# Design review: a nanobody against UPF0250 protein JO133_14505

The target is UPF0250 protein JO133_14505 from Pseudomonadota, or possibly one domain of it.

Target sequence: MVEPESLIQYPIDFPIKIVGLNEEGFEAAITQVLRTHAPDFDLTSIQVRESRAGKYLSISATITARSRTQLDALYTELTRHPLVRVVL

Starting nanobody, numbered sequentially rather than by an antibody scheme: EVQLVESGGRLVRTGGSLRLSCAASGRTSSIYQIGWFRQAPGKEREVVAAINWDRGDTWHADFVKGRFTISRDNAKNTVYLQMNSLKPEDTAVYYCAAQVLGAPSGRFSYWGQGTQVTVSS

Computed backbone of the complex, before any changes:
């Protein structure tokens, strides 16, 4: 069996996509969550796309992941956010 | 740990319908989300739909809009994908996957074995 954790080397560039409801303030809220957990991430990496029907926004970003604890905290906050529908 | 088992995939004609099931067992209290993914031969795996475990909020990819519906039985640890108006391009192995607390990177870390859906002309 493959050993857990054996090949993860931090820091690593970590692409993340967050899809949620297309409501005013969603992008700002998600950007703030990203800044809270990865304050050194490149804000210019943020790309926002609307779904074809306009119901959803997809926010893509690349953060610098520095630990498993950091990533767990980030994903926990994102997945429990009331406007978020899926985090990829 | 979480175990996922898909069922319901079969051969259907264009325009037909199927319902796929994903039965979750094990430490299901740690699940954040369940997603349905598909992978056609020679293509990358792609997310089809997702459901938040606690809230029950759903999301569907644009390419299945109006045709597929993800749902969960509130009394069971079972997630469904209702697939209507099927097209040959929907032919793929369909997987359910779980995003759980404590998984590396928070990504979908637990996967079922897959169930084959084949849509004939």
């Amino acid at each position: 069996m493959v050993e857990p954790e054996s090949l993860i080397q931090y820091p690593i560039d970590f692409p993340i996509k967050i899809v949620g409801l297309n409501e005013e303030g969603f992008e700002a809220a998600i950007t703030q969550v990203l800044r809270t957990h990865a304050p050194d991430f490149d804000l210019t990496s943020i790309q926002v796309r609307e779904s074809r029907a306009g119901k959803y926004l997809s926010i893509s970003a690349t953060i610098t992941a520095r630990s498993r604890t950091q990533l767990d905290a980030l994903y926990t906050e994102l997945t429990r956010h009331p406007l978020v529908r899926v985090v990829l | 740990e979480v175990q996922l088992v898909e069922s319901g995939g079969r051969l259907v004609r264009t325009g037909g319908s199927l319902r796929l099931s994903c039965a979750a067992s094990g430490r299901t209290s740690s699940i954040y989300q369940i997603g349905w993914f598909r992978q056609a031969p020679g293509k990358e795996r792609e997310v089809v739909a997702a459901i938040n475990w606690d809230r029950g909020d759903t999301w569907h990819a644009d390419f299945v809009k109006g045709r597929f519906t993800i749902s969960r039985d509130n009394a069971k640890n079972t997630v469904y994908l209702q697939m209507n108006s099927l097209k040959p391009e929907d032919t793929a192995v369909y997987y359910c996957a779980a995003q759980v607390l404590g998984a590396p990177s928070g990504r979908f870390s637990y996967w079922g074995q897959g169930t084959q859906v084949t849509v004939s002309s």

All structures and outcomes described here are computed predictions, and none has been measured.

## 1. Q33L and F108K

Set against the parent sequence, the Q33L/F108K mutant is predicted to underperform it by a wide margin. In the parent, CDR1 residue Q33 hydrogen-bonds to the backbone of target R85 and rests against target V86, while CDR3 residue F108 covers target V86 and L88. The mutant cannot be placed reliably, so its contacts are unknown. Removing a hydrogen bond and putting a charge beside hydrophobic side chains are both plausible causes.

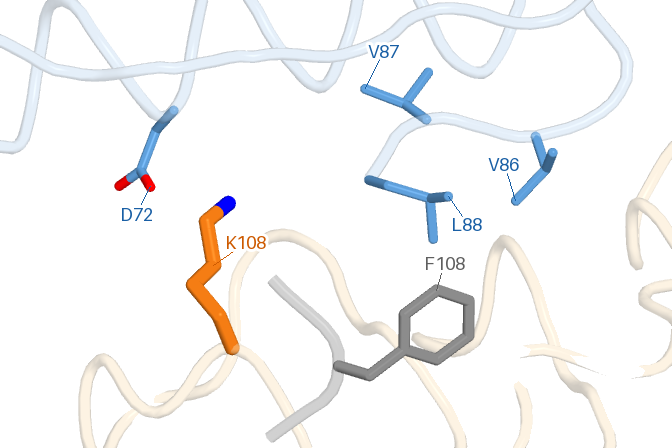
F108K laid onto the parent's pose near target D72, V86, V87 and L88, with the old side chain gray, the new one orange and target residues blue. These views use one predicted model apiece and draw its polar contacts as dashes; some don't hold up in repeat predictions, and the text doesn't count them.

## 2. P104Y and R107V

For the binder in complex with the target, P104Y with R107V is a predicted affinity-reducing change. In CDR3, P104 only grazes target R68, whereas tyrosine reaches target E5. Valine gives up the contact of R107 with target F14, and binder D62 and F108 lose their packing on target S51 and V86, respectively. These losses appear to outweigh the new contact.

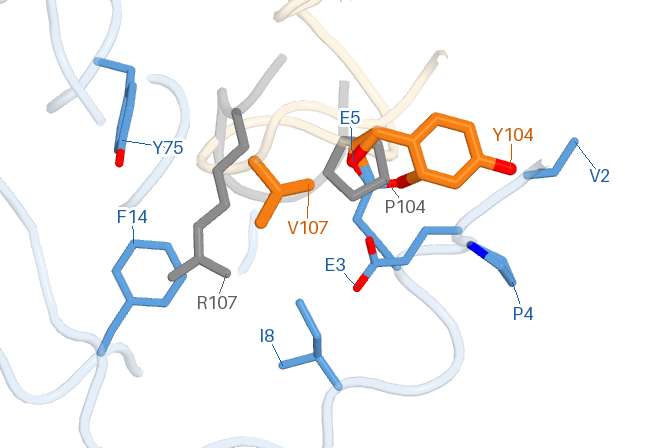
P104Y and R107V, with target residues including E5, I8, F14 and Y75.

## 3. L101A and G106P

Swap in L101A and G106P, and the nanobody is predicted to end up a stronger binder. Alanine sacrifices only a marginal contact with target T76. Where G106 scarcely meets the target, proline sits against R68, L71 and Y75 of its helix. The backbones of binder A103 and P104 gain hydrogen bonds to target R68, and binder R107 gains one to the backbone of target L88. Proline may both fill space and stiffen CDR3, although its effect is not isolated. Both mutations are carried forward.

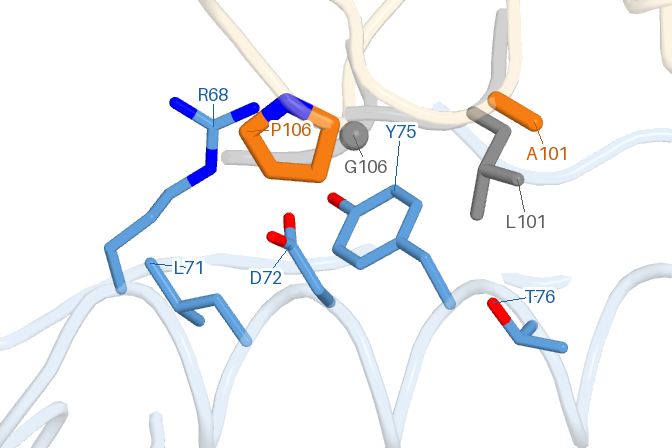
G106P and L101A beside target R68, L71, D72, Y75 and T76.

## 4. N52P and R107S

Were the binder to take on N52P and R107S, the expected result would be a large loss of binding. Binder R107 lies against target F14 and hydrogen-bonds to the target backbone at P15 and L88, while serine merely brushes target Y75 and L88. N52 has little contact to lose, but proline could distort CDR2, where R55 loses its bond to the backbone of target V84. Either mutation could account for the decline.

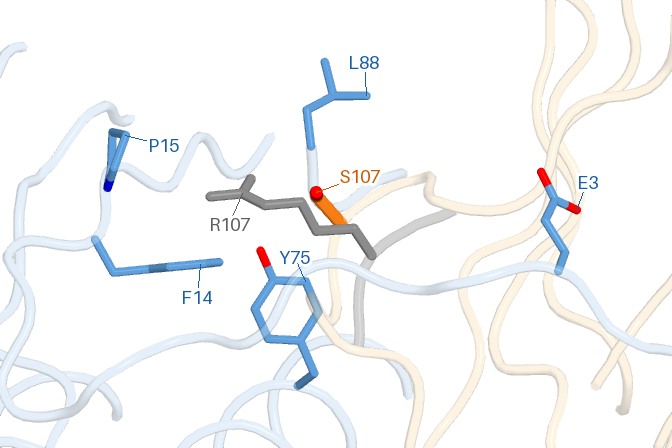
R107S with target E3, F14, P15, Y75 and L88.

## 5. S105D

Compared with the parent sequence, S105D is predicted to outperform it. Serine at this stage only skims target E3, E5 and R68, whereas aspartate packs against target I8. Binder Y32 and Q33 also gain packing on target Y75 and T79, respectively, although binder P104 and R107 lose their hydrogen bonds to the target. The benefit may come from resettling of the loops, since the new charge forms no salt bridge. S105D joins the parent sequence.

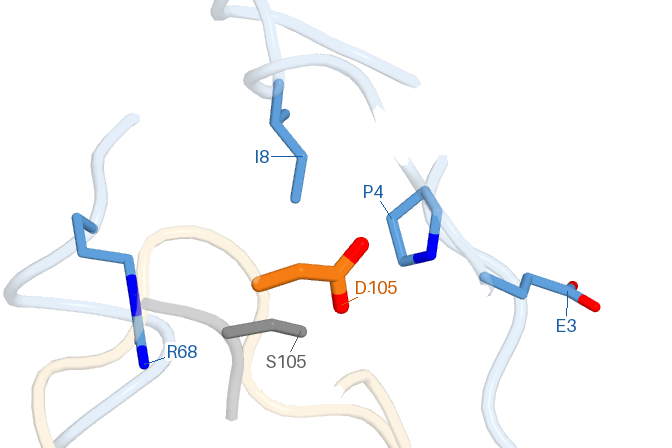
S105D with target E3, P4, I8 and R68.

## 6. T58V

In the modelled complex, T58V is an affinity-neutral change. Threonine and valine are similar in shape, and both make only glancing contact with target Y56 and R85. The hydroxyl at this CDR2 position seems to contribute little, and the parent keeps T58.

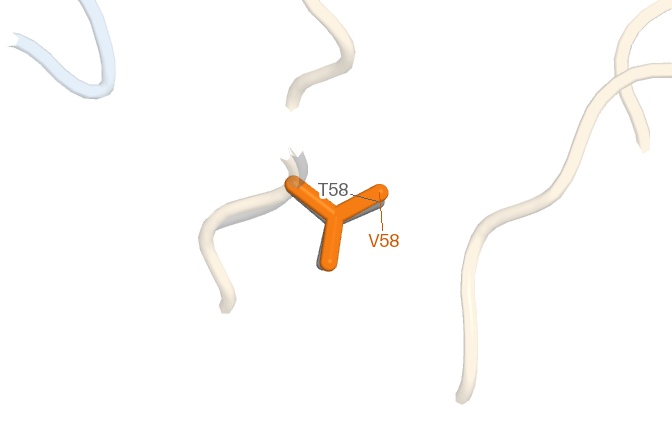
T58V, with no target residue close enough to be drawn.

## 7. Y32R and A101G

Swap in Y32R and A101G, and the computed result is a stronger binder. Arginine preserves what Y32 does on the target helix, packing along Y75, T76 and T79 and hydrogen-bonding to T76 and the D72 backbone. It also adds a salt bridge to target D72. Binder position 101 stays marginal, while P104 gains packing on target R68. The added charge pair is an attractive explanation, but glycine may also help the loop adjust. Both mutations are carried forward.

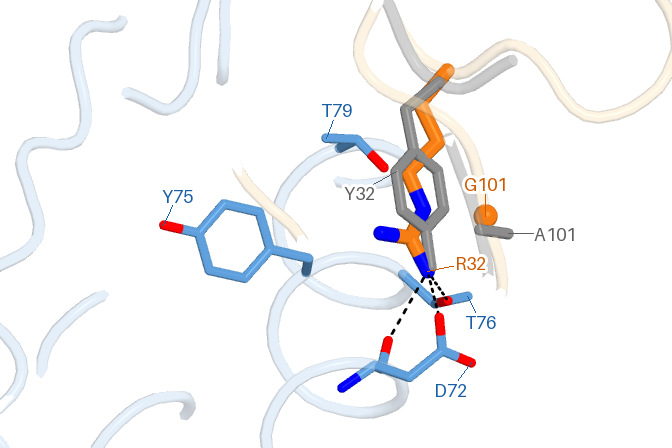
Y32R and A101G beside target D72, Y75, T76 and T79.

## 8. R107L

Were the binder to take on R107L, the predicted result would be a loss of binding. Leucine still meets target F14, but binder P104 loses its packing on target R68. Hydrophobic contact with F14 alone therefore seems insufficient. Arginine may suit the aromatic ring better through its flat, charged end, or may better support the shape of the loop.

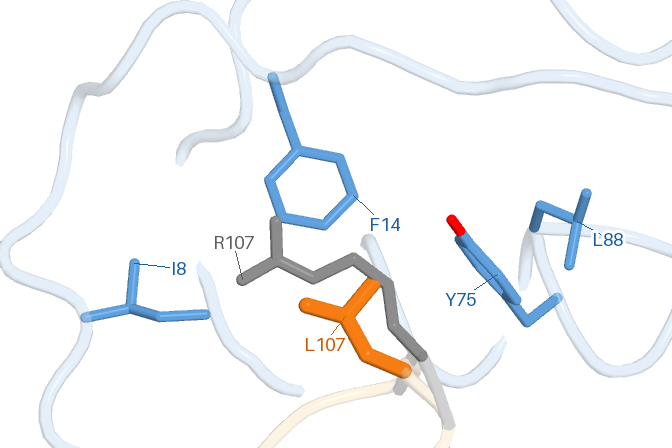
R107L with target I8, F14, Y75 and L88.

## 9. R55N

Set against the parent sequence, R55N is predicted to match it. Binder R55 hydrogen-bonds to the target backbone at T79, R80, H81 and V84, whereas asparagine makes no lasting contact. Arginine also lies close to the like charge of target R85, so repulsion and the cost of shedding water may cancel the value of its bonds. The parent keeps R55.

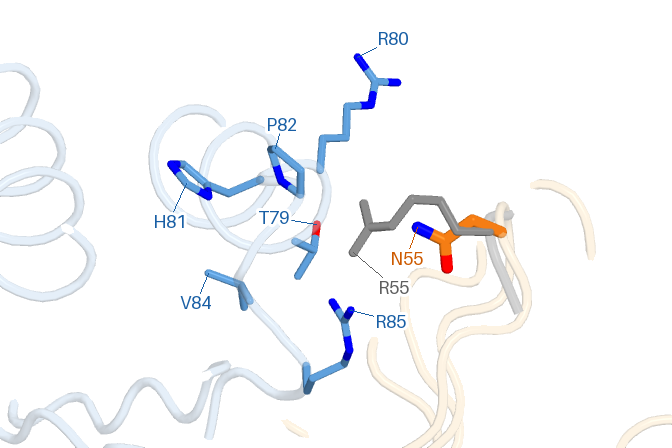
R55N near target T79, R80, H81, P82, V84 and R85.

## 10. R55E and P106L

For the bound nanobody, R55E with P106L is predicted to reduce affinity sharply. Glutamate cannot donate the hydrogen bonds that R55 makes to the target backbone. Leucine keeps target L71 and reaches D72, but loses proline's contacts with target F14 and Y75. Since R55N sheds the same bonds without penalty, suspicion falls on P106L, though an acid near backbone carbonyls could carry its own cost.

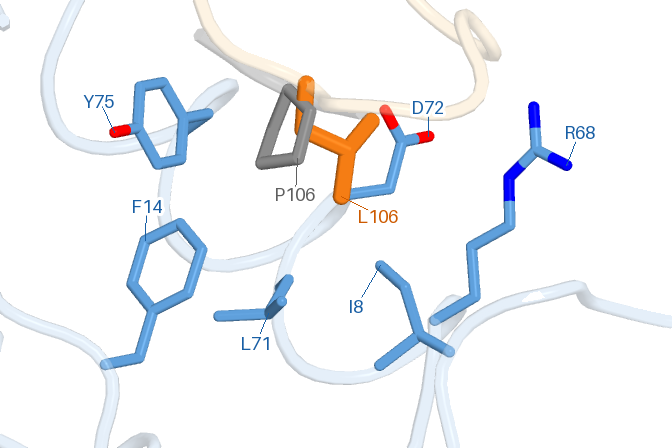
P106L with target I8, F14, R68, L71, D72 and Y75.

## 11. T58W and P106Y

Swap in T58W and P106Y, and the nanobody is expected to end up a weaker binder. Tryptophan, like threonine, hardly engages target Y56 and R85. Tyrosine spreads across target I8, R68, L71, D72 and Y75 but misses F14, and binder F108 loses target V86. The broader footprint brings no net benefit here, possibly because a compact, rigid proline positions CDR3 better.

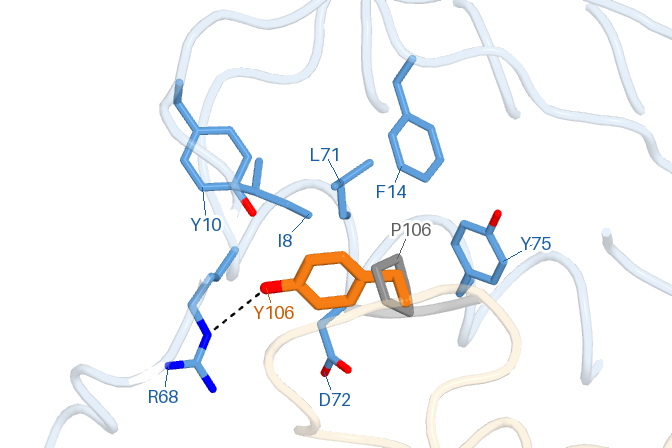
P106Y among target I8, Y10, F14, R68, L71, D72 and Y75.

## 12. Q99V and F108V

Were the binder to take on Q99V and F108V, predicted binding would fall steeply. V99 still touches target Y75 but cannot reproduce glutamine's hydrogen bond to the backbone of target V87. V108 lacks phenylalanine's reach to target V86 and L88. Binder R32 also loses part of its hold on the helix and sits near the like charge of target R80. Both mutations remove contacts with the same target strand, and their costs cannot be separated.

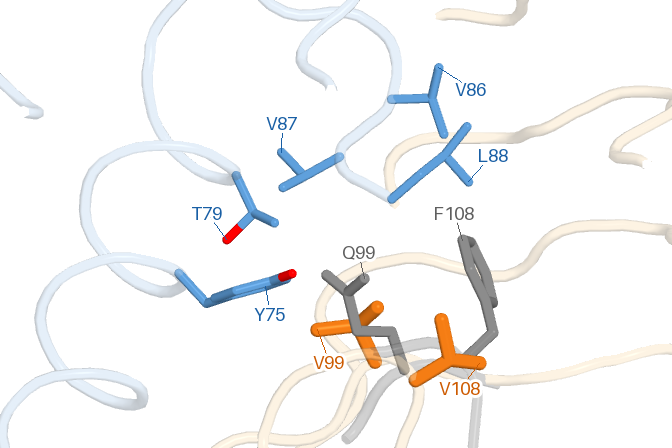
Q99V and F108V with target Y75, T79, V86, V87 and L88.

## 13. Y110D

Compared with the parent sequence, Y110D is predicted to perform about equally. Neither side chain holds a stable contact with the target, which probably explains why so large a chemical change is tolerated. Binder R32 loses its packing on target T76 without evident cost. The mutation is not kept.

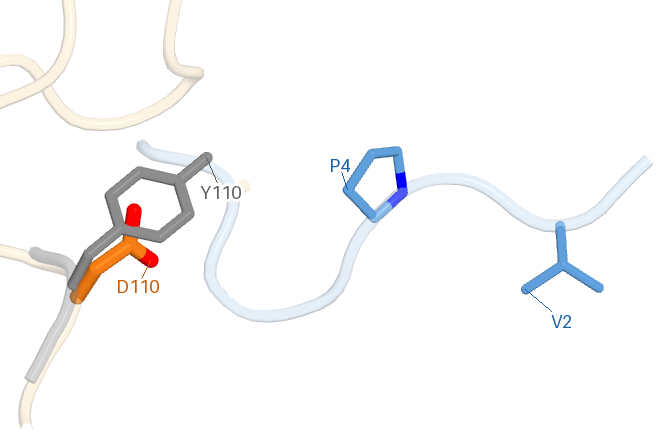
Y110D with target V2 and P4.

## 14. P104Q

For the binder in complex with the target, P104Q is computed to be affinity-neutral. Proline rests on target R68, while glutamine makes only faint contacts with target S6, L7, I8, Y10 and R68. Close packing at this position appears dispensable, and the parent stays unchanged.

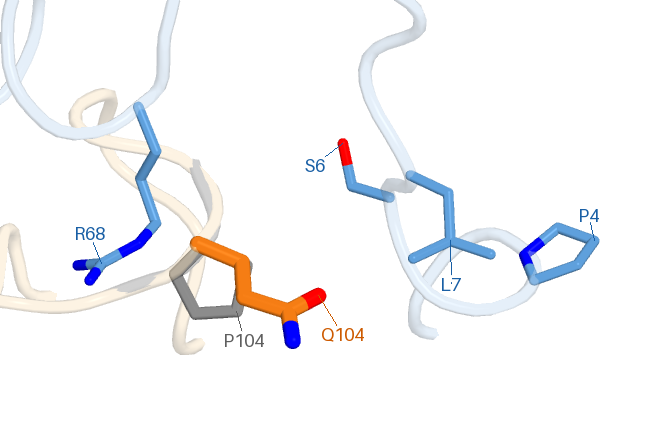
P104Q near target P4, S6, L7 and R68.

## 15. Q99Y

Swap in Q99Y, and the nanobody is predicted to become a much weaker binder. Tyrosine packs against target Y75 and T79 but forfeits the hydrogen bond to the backbone of target V87. Binder R32 loses its salt bridge and hydrogen bond to target D72, leaves target Y75 and approaches target R80. Similar disruption accompanies Q99V, suggesting that glutamine both secures the target strand and allows R32 to sit on the helix.

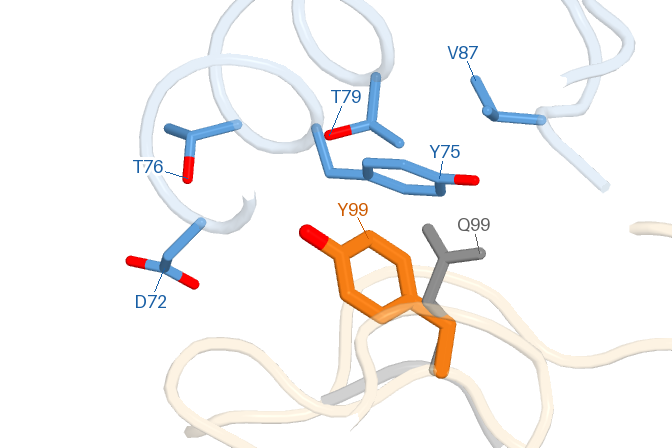
Q99Y with target D72, Y75, T76, T79 and V87.

## 16. G102K and S109W

Were the binder to take on G102K and S109W, the modelled result would be a loss of binding. Lysine retains glycine's backbone hydrogen bonds to target R68 and D72 and adds a salt bridge to D72. Tryptophan reaches target L88, where serine has no stable contact. However, binder R32, Q99 and F108 lose packing on target T76, Y75 and V86, respectively. The added bulk may displace contacts more valuable than those it creates.

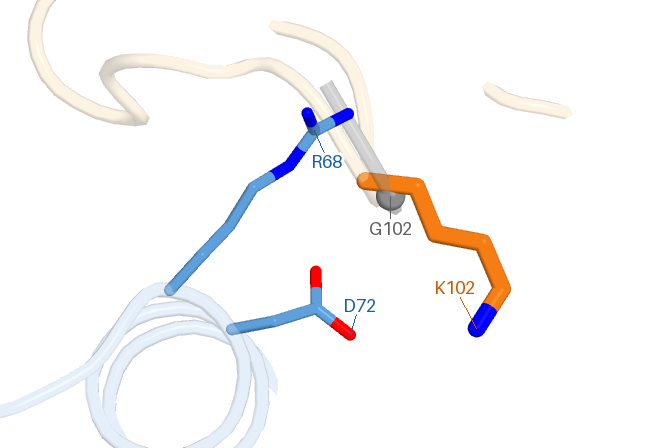
G102K beside target R68 and D72.

## 17. P104H

Set against the parent sequence, P104H is predicted to come out level. Histidine keeps proline's packing on target R68 and adds a hydrogen bond to it. That bond may do little more than replace one with water. P104 stays in the parent.

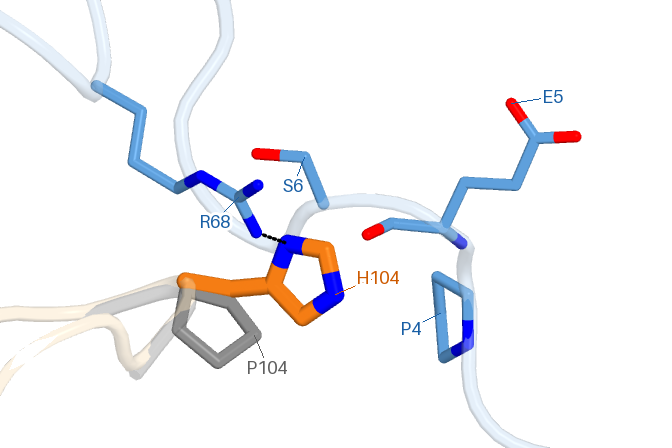
P104H with target P4, E5, S6 and R68.

## 18. G101S and S109G

In the computed complex, G101S with S109G is an affinity-neutral change. G101 lightly touches target D72, and serine adds only a similar brush with target T76. Binder position 109 has no steady contact in either form. Both changes seem peripheral, and neither is kept.

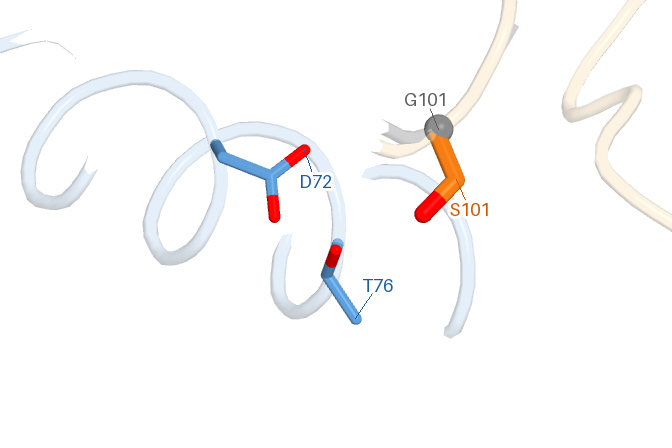
G101S near target D72 and T76.

## The best design and what the target wants

The best design carries Y32R, L101G, S105D and G106P, and is predicted to bind far better than the start, with a confidently modelled interface.

Final sequence: EVQLVESGGRLVRTGGSLRLSCAASGRTSSIRQIGWFRQAPGKEREVVAAINWDRGDTWHADFVKGRFTISRDNAKNTVYLQMNSLKPEDTAVYYCAAQVGGAPDPRFSYWGQGTQVTVSS

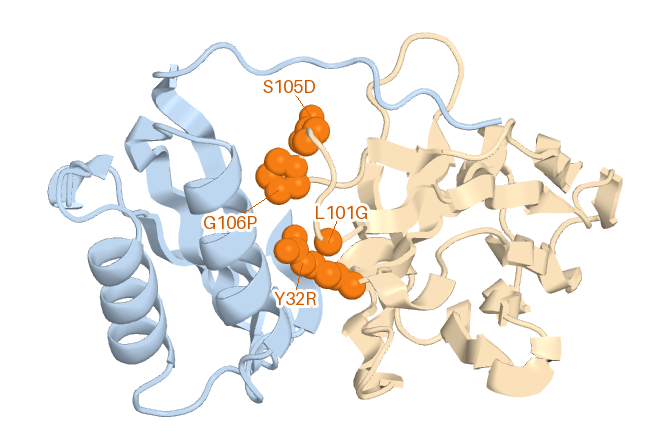
The whole final complex, with the target pale blue, the binder pale orange and side chains that differ from the start as orange spheres.

The predictions favor a binder that holds both the target helix from R68 to R80 and the target strand from R85 to L88. On the helix, they favor a long, positive side chain at binder position 32, paired with target D72, and a compact proline at 106 against target L71, Y75 and nearby F14. Each of these arrives together with a smaller residue at 101, so the credit is shared. On the strand, they favor glutamine at binder position 99, bonded to the backbone of target V87, and probably a large hydrophobic ring at 108 over target V86 and L88.

Single mutations also support aspartate over serine at binder position 105, beside target I8, and arginine over leucine at 107, against target F14. Binder Q33, A50, D57 and W59 add contacts along the strand, and D62 meets target S51 and R52, but their individual importance is untested.

Binder positions 55, 58, 104 and 110 tolerate the single mutations tried, without predicted gain. The predictions argue against trading Q99 for a bulky ring or R107 for an uncharged side chain. Less directly, they disfavor shrinking or charging F108, enlarging P106, and adding bulk that wins new contacts at the expense of existing ones.